Designing a minibinder against a glycine zipper family protein

The starting design was a 93-residue minibinder that laid two helices, joined by an aspartate-rich loop, against a glycine zipper family protein from Bacteroidota. All structures here were modelled, and every gain, loss or lack of change is a computational estimate rather than a measurement.

Target, possibly one domain of the full protein: MKLSEAQAFFSNLIEDTNKKSELKVYQGFTQILSSLEKRGLTDEQVHAIESHLDGLDLTANTDNRKKYLKGKLNEFSTYLRNEFSLITEGYYTSIGLAYGLVFGPGIGLTFGTAFGAIGISIGLSIGAGLGMTLGMMYGAMKDAEVKRQGRVLA

Starting design: NKKEKLKKKYEKLKIALEIQIFLFKINALQLEFLKEMVKEIDEDDDDDDDDDDDESDFNKKIAYKAKKIILAIQKIQFKVNDKELKKLEKKLN

Structure prediction before any mutation:
Amino acid sequence: MKLSEAQAFFSNLIEDTNKKSELKVYQGFTQILSSLEKRGLTDEQVHAIESHLDGLDLTANTDNRKKYLKGKLNEFSTYLRNEFSLITEGYYTSIGLAYGLVFGPGIGLTFGTAFGAIGISIGLSIGAGLGMTLGMMYGAMKDAEVKRQGRVLA
Amino acid sequence: NKKEKLKKKYEKLKIALEIQIFLFKINALQLEFLKEMVKEIDEDDDDDDDDDDDESDFNKKIAYKAKKIILAIQKIQFKVNDKELKKLEKKLN
Repeated sequence: MKLSEAQAFFSNLIEDTNKKSELKVYQGFTQILSSLEKRGLTDEQVHAIESHLDGLDLTANTDNRKKYLKGKLNEFSTYLRNEFSLITEGYYTSIGLAYGLVFGPGIGLTFGTAFGAIGISIGLSIGAGLGMTLGMMYGAMKDAEVKRQGRVLA
Repeated sequence: NKKEKLKKKYEKLKIALEIQIFLFKINALQLEFLKEMVKEIDEDDDDDDDDDDDESDFNKKIAYKAKKIILAIQKIQFKVNDKELKKLEKKLN
């Protein structure tokens, strides 16, 4: 499937729906495809992407088109990230949030145990608060670096 | 001697509880921020059946759930420490 054919396909789906959840999925595809067309990809790169789009089977007849195409959007985004180092906007901030809140409380607890039961309580609170804050800050800095490198698909 | 030691323990615990309340408020504000972020993922409210969230949306939902659990733990910790403070207050009076 050519990039232009995929754009047309999703543009038609956008016109035919009034549900926000369906519209969000179809617009996710058109935003990625538009970003790809603007990037000056080589013919070899375009051919690889178009071959991948063929394998996604975007036009398949399914019972739940929105759910099917949402899964395909995730596959396509992962492909572009793995093979072309292209990410969606805010990708690293989301990772920073998750890691900050997975690890931050544990780090706070570890230091807090040095000060007894009240230290455990305060350590957990500080770890959770700083974990989120520092995780988001690190992720946002990474997203800004990737954007400066021209690797953001928005 | 013993009474002065008990008073110092009371004052330390009282200050620690004030710090815990302040930190709880900060973590509660962060939870509200995460709640609004997750709310934007599921605007229609009819797609709660989904395992095919992209990695970014999954990470946001995990962060929200983790913060919720931490706040629940903090509430239990407040209750335990408040009971201890009241015990110390009773011994001083």

The binder's first helix ran along the target from Ile118 to Met136. Its second helix crossed a largely nonpolar surface formed by the target's Leu97, Leu101, Pro105 and Leu124 and reached Ser121 and Ser125. The acidic loop lay beside a lysine-rich region. Each trial made replacements in the binder and was compared with the reference, the best design up to that point.

Trial 1 made the replacement Q30F in the first helix, which was expected to hurt greatly. Gln30 had rested against the target's Met132 while hydrogen bonding to Thr133 and the backbone of Gly129. With phenylalanine, the binder could not be placed reliably. A bulky ring unable to form those bonds probably fitted this site poorly.

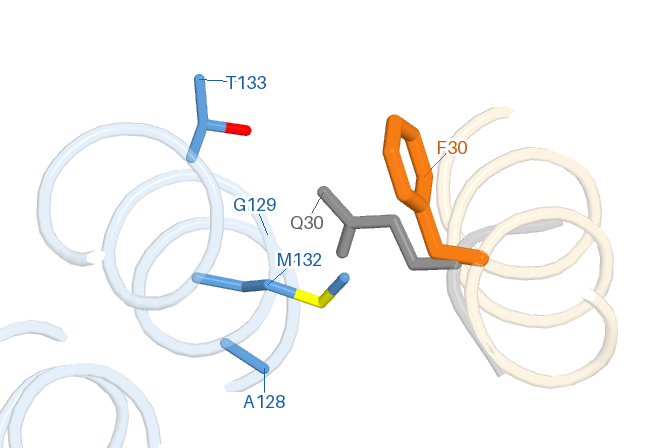
Q30F is shown near the target's Gly129, Met132 and Thr133, with the old side chain in gray, the new one in orange and target residues in blue. Dashes in these pictures mark polar contacts in a single prediction; the text counts only contacts that most of the models share.

Trial 2 combined I19L, D50W, K60L and K67V, and the set was expected to hurt severely. In the reference, Ile19 had touched the target's Ile122, Lys60 had touched Ser94, and Lys67 had lain on Leu101 while bonding to the backbone of Ala128. Asp50, in the loop, had no regular partner. The variant had no dependable binding arrangement, and no single replacement could be blamed.

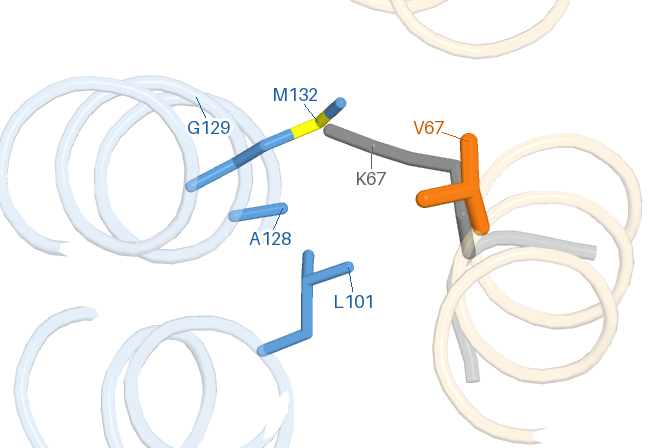
K67V is shown with the target's Leu101, Ala128, Gly129 and Met132.

In trial 3, the loop replacements D52S and D54S were expected to help. Position 52 kept its backbone hydrogen bond to the target's Asn74, and position 54 went from simply touching Asn74 to bonding with it through the backbone. The binder's Asp49 also came against the target's Lys67. Small, neutral serines may have eased repulsion among the crowded aspartates and let the loop settle. Both were carried into the new reference.

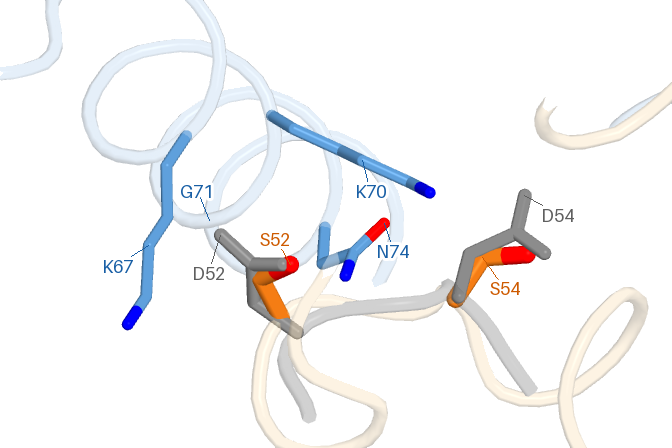
D52S and D54S are shown with the target's Lys67, Lys70, Gly71 and Asn74.

Trial 4 tested N81H in the second helix, and this was expected to help. Asn81 had touched the target's Ile118 and hydrogen bonded to Ser121. Histidine kept both contacts and reached Ala117, suggesting that a polar ring could cover more nonpolar surface while still satisfying the serine. Elsewhere, the binder's Gln20 engaged Ser121 and Ser125, although its Ile19 and Gln74 lost some packing. His81 joined the reference.

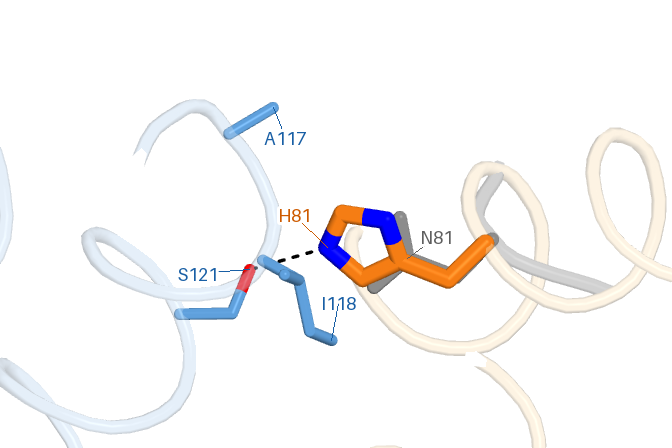
N81H is shown with the target's Ala117, Ile118 and Ser121.

Trial 5 brought together A16G, E55D, S56E and K67L, a combination expected to help. In the first helix, Gly16 only grazed the target's Ile118, on which alanine had rested. In the second, Asp55 kept the salt bridge to Arg81 but lost the hydrogen bond to Tyr91. Glu56 exchanged serine's bond to Ser94 for one to Thr88 and lay against Tyr91 and Ser94. Leu67 gave up the bond to Ala128 but stayed on Leu101, a natural partner for a nonpolar side chain.

The binder's Ile19 and Leu23 also gained contact with the target's Ile122, while its Asn27 lost its bonds to the target backbone. Closer nonpolar packing may have outweighed the lost bonds, but the credit could not be divided. All four replacements were carried forward.

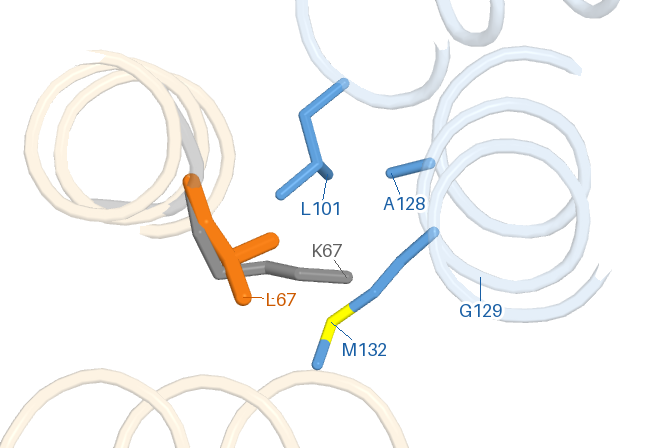
K67L is shown with the target's Leu101, Ala128, Gly129 and Met132.

Trial 6 introduced L23K, Q30L, D44N and D45N, which together were expected to hurt badly. Leu23 had nestled among the target's Ile122, Ser125 and Ile126, and Gln30 had bonded to Gly129 and Thr133. In the loop, Asp44 had bonded to the backbone of Lys20 and Ser21, and Asp45 had paired with Lys66. No trustworthy complex emerged. Placing a charge on a nonpolar patch and again removing the amide at position 30 were plausible causes, though neither was isolated.

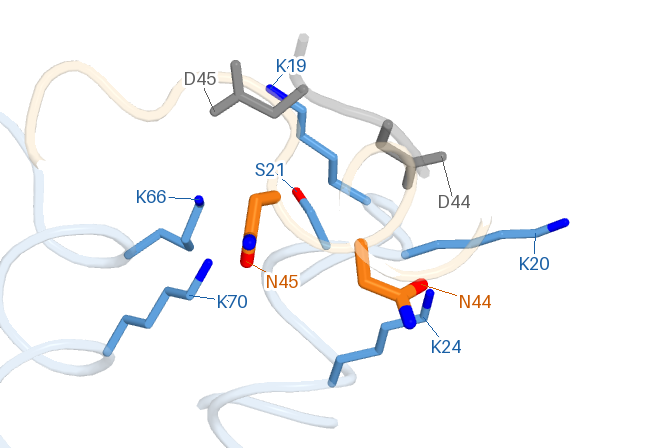
D44N and D45N are shown with the target's Lys20, Ser21, Lys24 and Lys66.

Trial 7 paired F33Y with D53L and was expected to make little difference. Tyr33 lay on the target's Met132 and Met136, as phenylalanine had. Leu53 kept the backbone hydrogen bond to Asn74 but could not form aspartate's salt bridge to Lys70, and the binder's Asp42 lost its bridge to the same lysine. The reference stood.

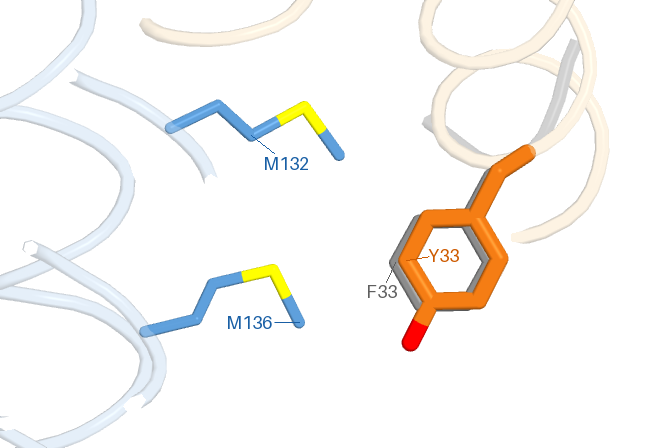
F33Y is shown with the target's Met132 and Met136.

Trial 8 made G16A, L23A, L67K and H81N, and these were expected to hurt greatly. Three restored starting residues and their contacts: Ala16 met the target's Ile118, Lys67 bonded to Ala128, and Asn81 held Ser121 without histidine's packing. Ala23 was too short to reach Ile122 or Ile126 and only brushed Ser125. The binder's Asn27 regained its bonds, but its Gln20 left Ser121 and Ser125. Since the restored residues had all served in the starting complex, the gap at position 23 was a likely contributor, on top of undoing earlier changes.

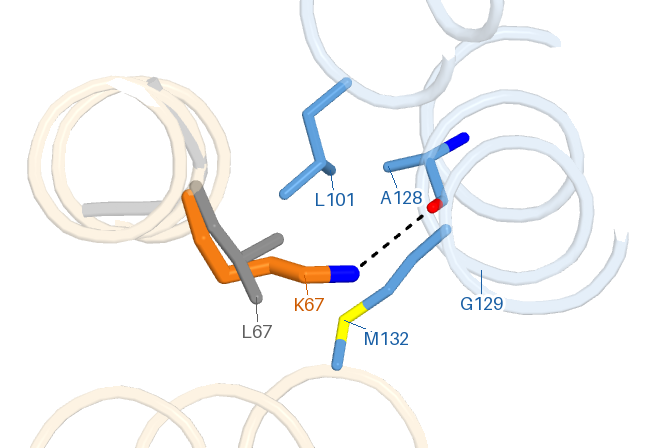
L67K is shown with the target's Leu101, Ala128, Gly129 and Met132.

In trial 9, D45N alone was expected to be neutral. The salt bridge to the target's Lys66 disappeared, and asparagine made only glancing contact with Lys66 and Ser21. That bridge appeared dispensable, so this replacement by itself was unlikely to explain trial 6. It was not adopted.

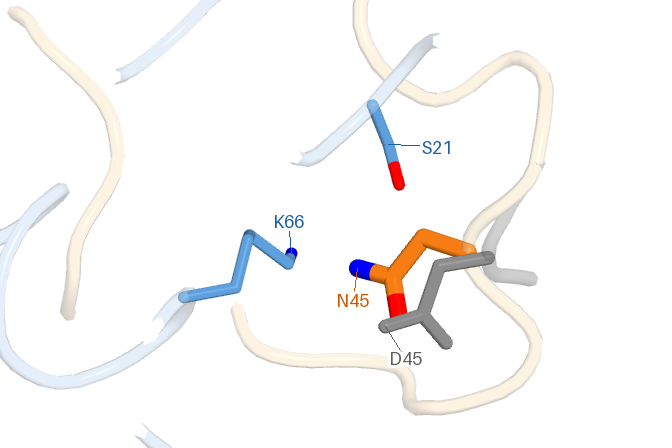
D45N is shown with the target's Ser21 and Lys66.

Trial 10 isolated D53L, which was expected neither to help nor to hurt. The backbone bond to the target's Asn74 survived, while the salt bridge to Lys70 was lost, along with those made by the binder's Asp42 and Asp45. Ion pairs on a flexible loop often contribute little because water competes for the charges, which may have applied here. The reference kept Asp53.

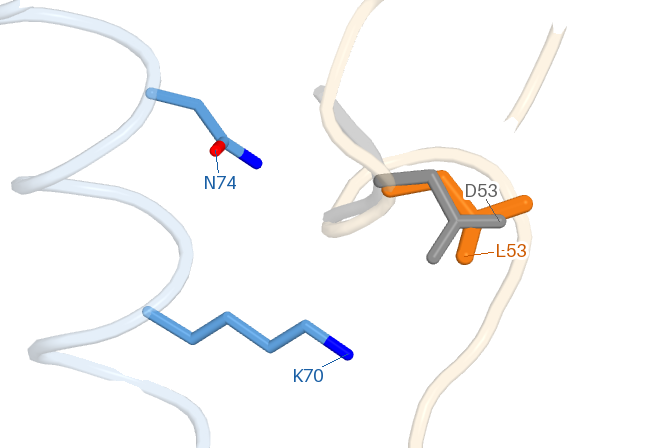
D53L is shown with the target's Lys70 and Asn74.

Trial 11 combined G16M, D44Y, S52N and D53K and was expected to hurt. Met16 filled the space beside the target's Ile118 and Ile122, and Asn52, still against Lys70, added hydrogen bonds involving Lys67, Gly71 and Asn74. However, Tyr44 lay on Lys20, Ser21 and Lys24 without aspartate's hydrogen bonds, and Lys53 scarcely reached Lys70 or Asn74. The binder's Glu40 and Asp42 also lost their links to Lys24 and Lys70. Because leucine had been tolerated at position 53, any cost there more likely came from bringing positive charge near the target's lysines than from removing the acid. The set was discarded.

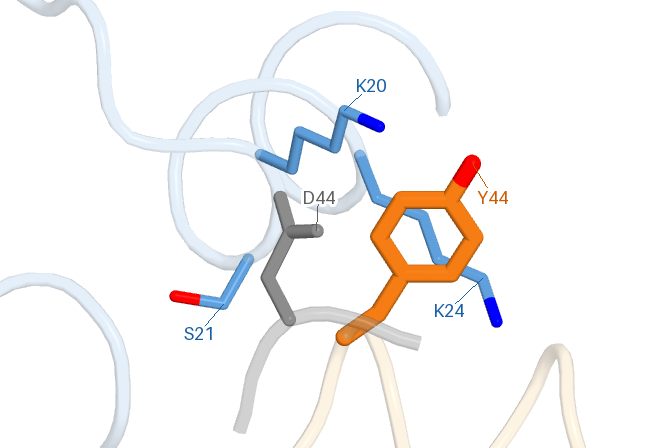
D44Y is shown with the target's Lys20, Ser21 and Lys24.

Trial 12 placed A63P and I70T in the second helix, a pair expected to hurt severely. Ala63 had sat against the target's Leu97, and Ile70 against Pro105 and Leu124. The variant found no convincing position on the target. Proline tends to break a helix, and threonine offers less nonpolar surface than isoleucine, so either or both could have been responsible.

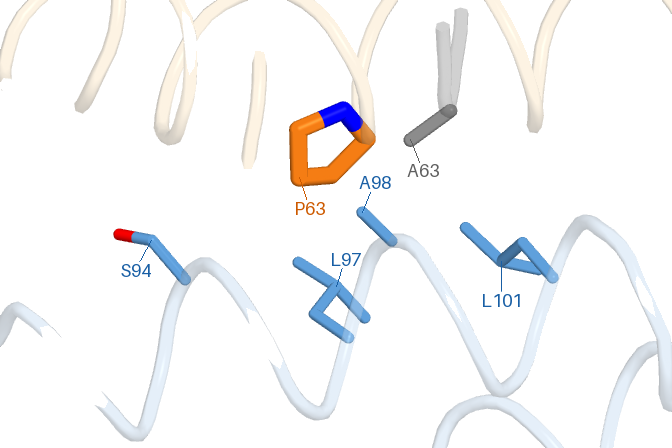
A63P is shown with the target's Ser94, Leu97, Ala98 and Leu101.

Trial 13 tested F33Y by itself, and no appreciable change was expected. Both rings covered the target's Met132 and Met136, and the added hydroxyl found no partner on the target. The shared ring seemed to do the work, and Phe33 stayed.

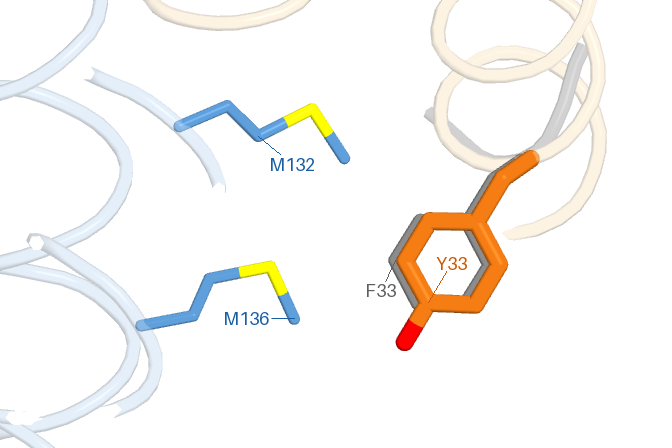
F33Y is shown beside the target's Met132 and Met136.

In trial 14, E40P was expected to have little effect. The backbone hydrogen bond from Glu40 to the target's Lys24 vanished, and proline made no lasting contact. The binder's Asp42 lost its bridge to Lys70, while its Gln20 gained contact with Ile122. Proline was probably tolerated because it fell near the end of the first helix. The reference was unchanged.

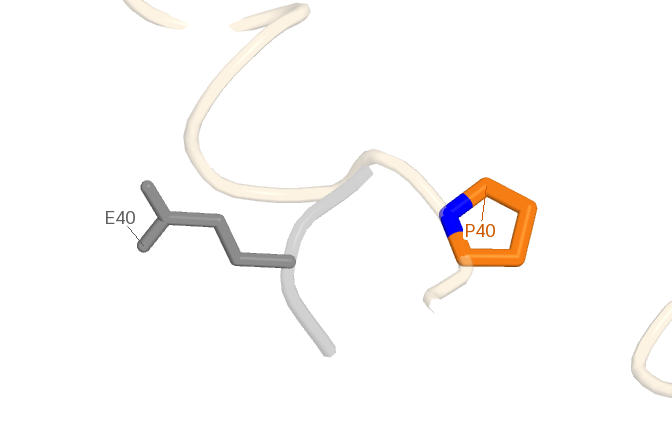
E40P is shown with no target residue close enough to be drawn.

Trial 15 made L34N in the first helix, which was expected to hurt greatly. Leu34 had spanned the target's Leu97 and Met132, and with asparagine the complex could no longer be modelled with confidence. A small polar amide presumably could not replace leucine between two nonpolar side chains.

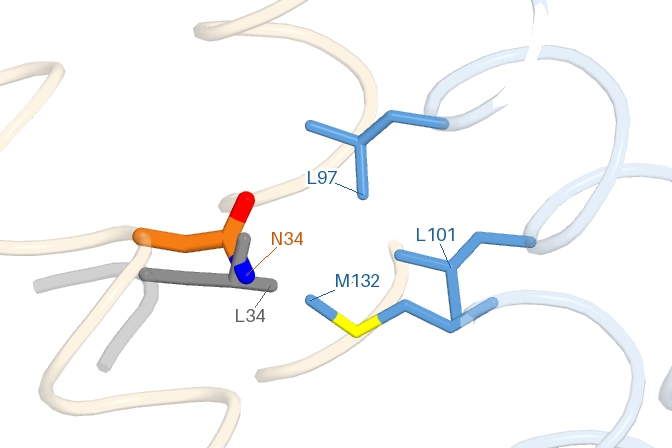
L34N is shown with the target's Leu97, Leu101 and Met132.

The best design overall was the reference established in trial 5, carrying A16G, D52S, D54S, E55D, S56E, K67L and N81H. Its interface was modelled with confidence, and it was predicted to be far better than the start.

Final design: NKKEKLKKKYEKLKIGLEIQIFLFKINALQLEFLKEMVKEIDEDDDDDDDDSDSDEDFNKKIAYKALKIILAIQKIQFKVHDKELKKLEKKLN

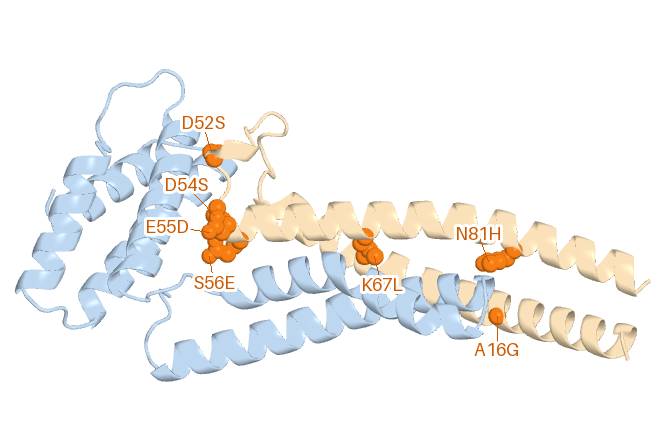
The whole final complex is shown with the target in pale blue, the binder in pale orange and the side chains that differ from the start as orange spheres.

For this target, the predictions favor two intact helices that present nonpolar side chains, with polar groups at specific sites. Single replacements gave the clearest support to the binder's Leu34 against Leu97 and Met132, Gln30 bonding to Gly129 and Thr133, and His81 covering Ala117 and Ile118 while bonding to Ser121. Either phenylalanine or tyrosine served at position 33. Combined replacements suggested keeping the binder's Leu23 on Ile122 and Ile126, and its Ala63, Leu67 and Ile70 along the surface from Leu97 to Leu124.

In the loop, the predictions favor serines at positions 52 and 54, taken together, and are indifferent to the salt bridges of Asp45 and Asp53. They argue against a bulky nonpolar residue at position 30 or a small polar one at 34 and, less certainly, against shrinking or charging position 23, putting proline within the second helix, or bringing positive charge toward the target's lysines.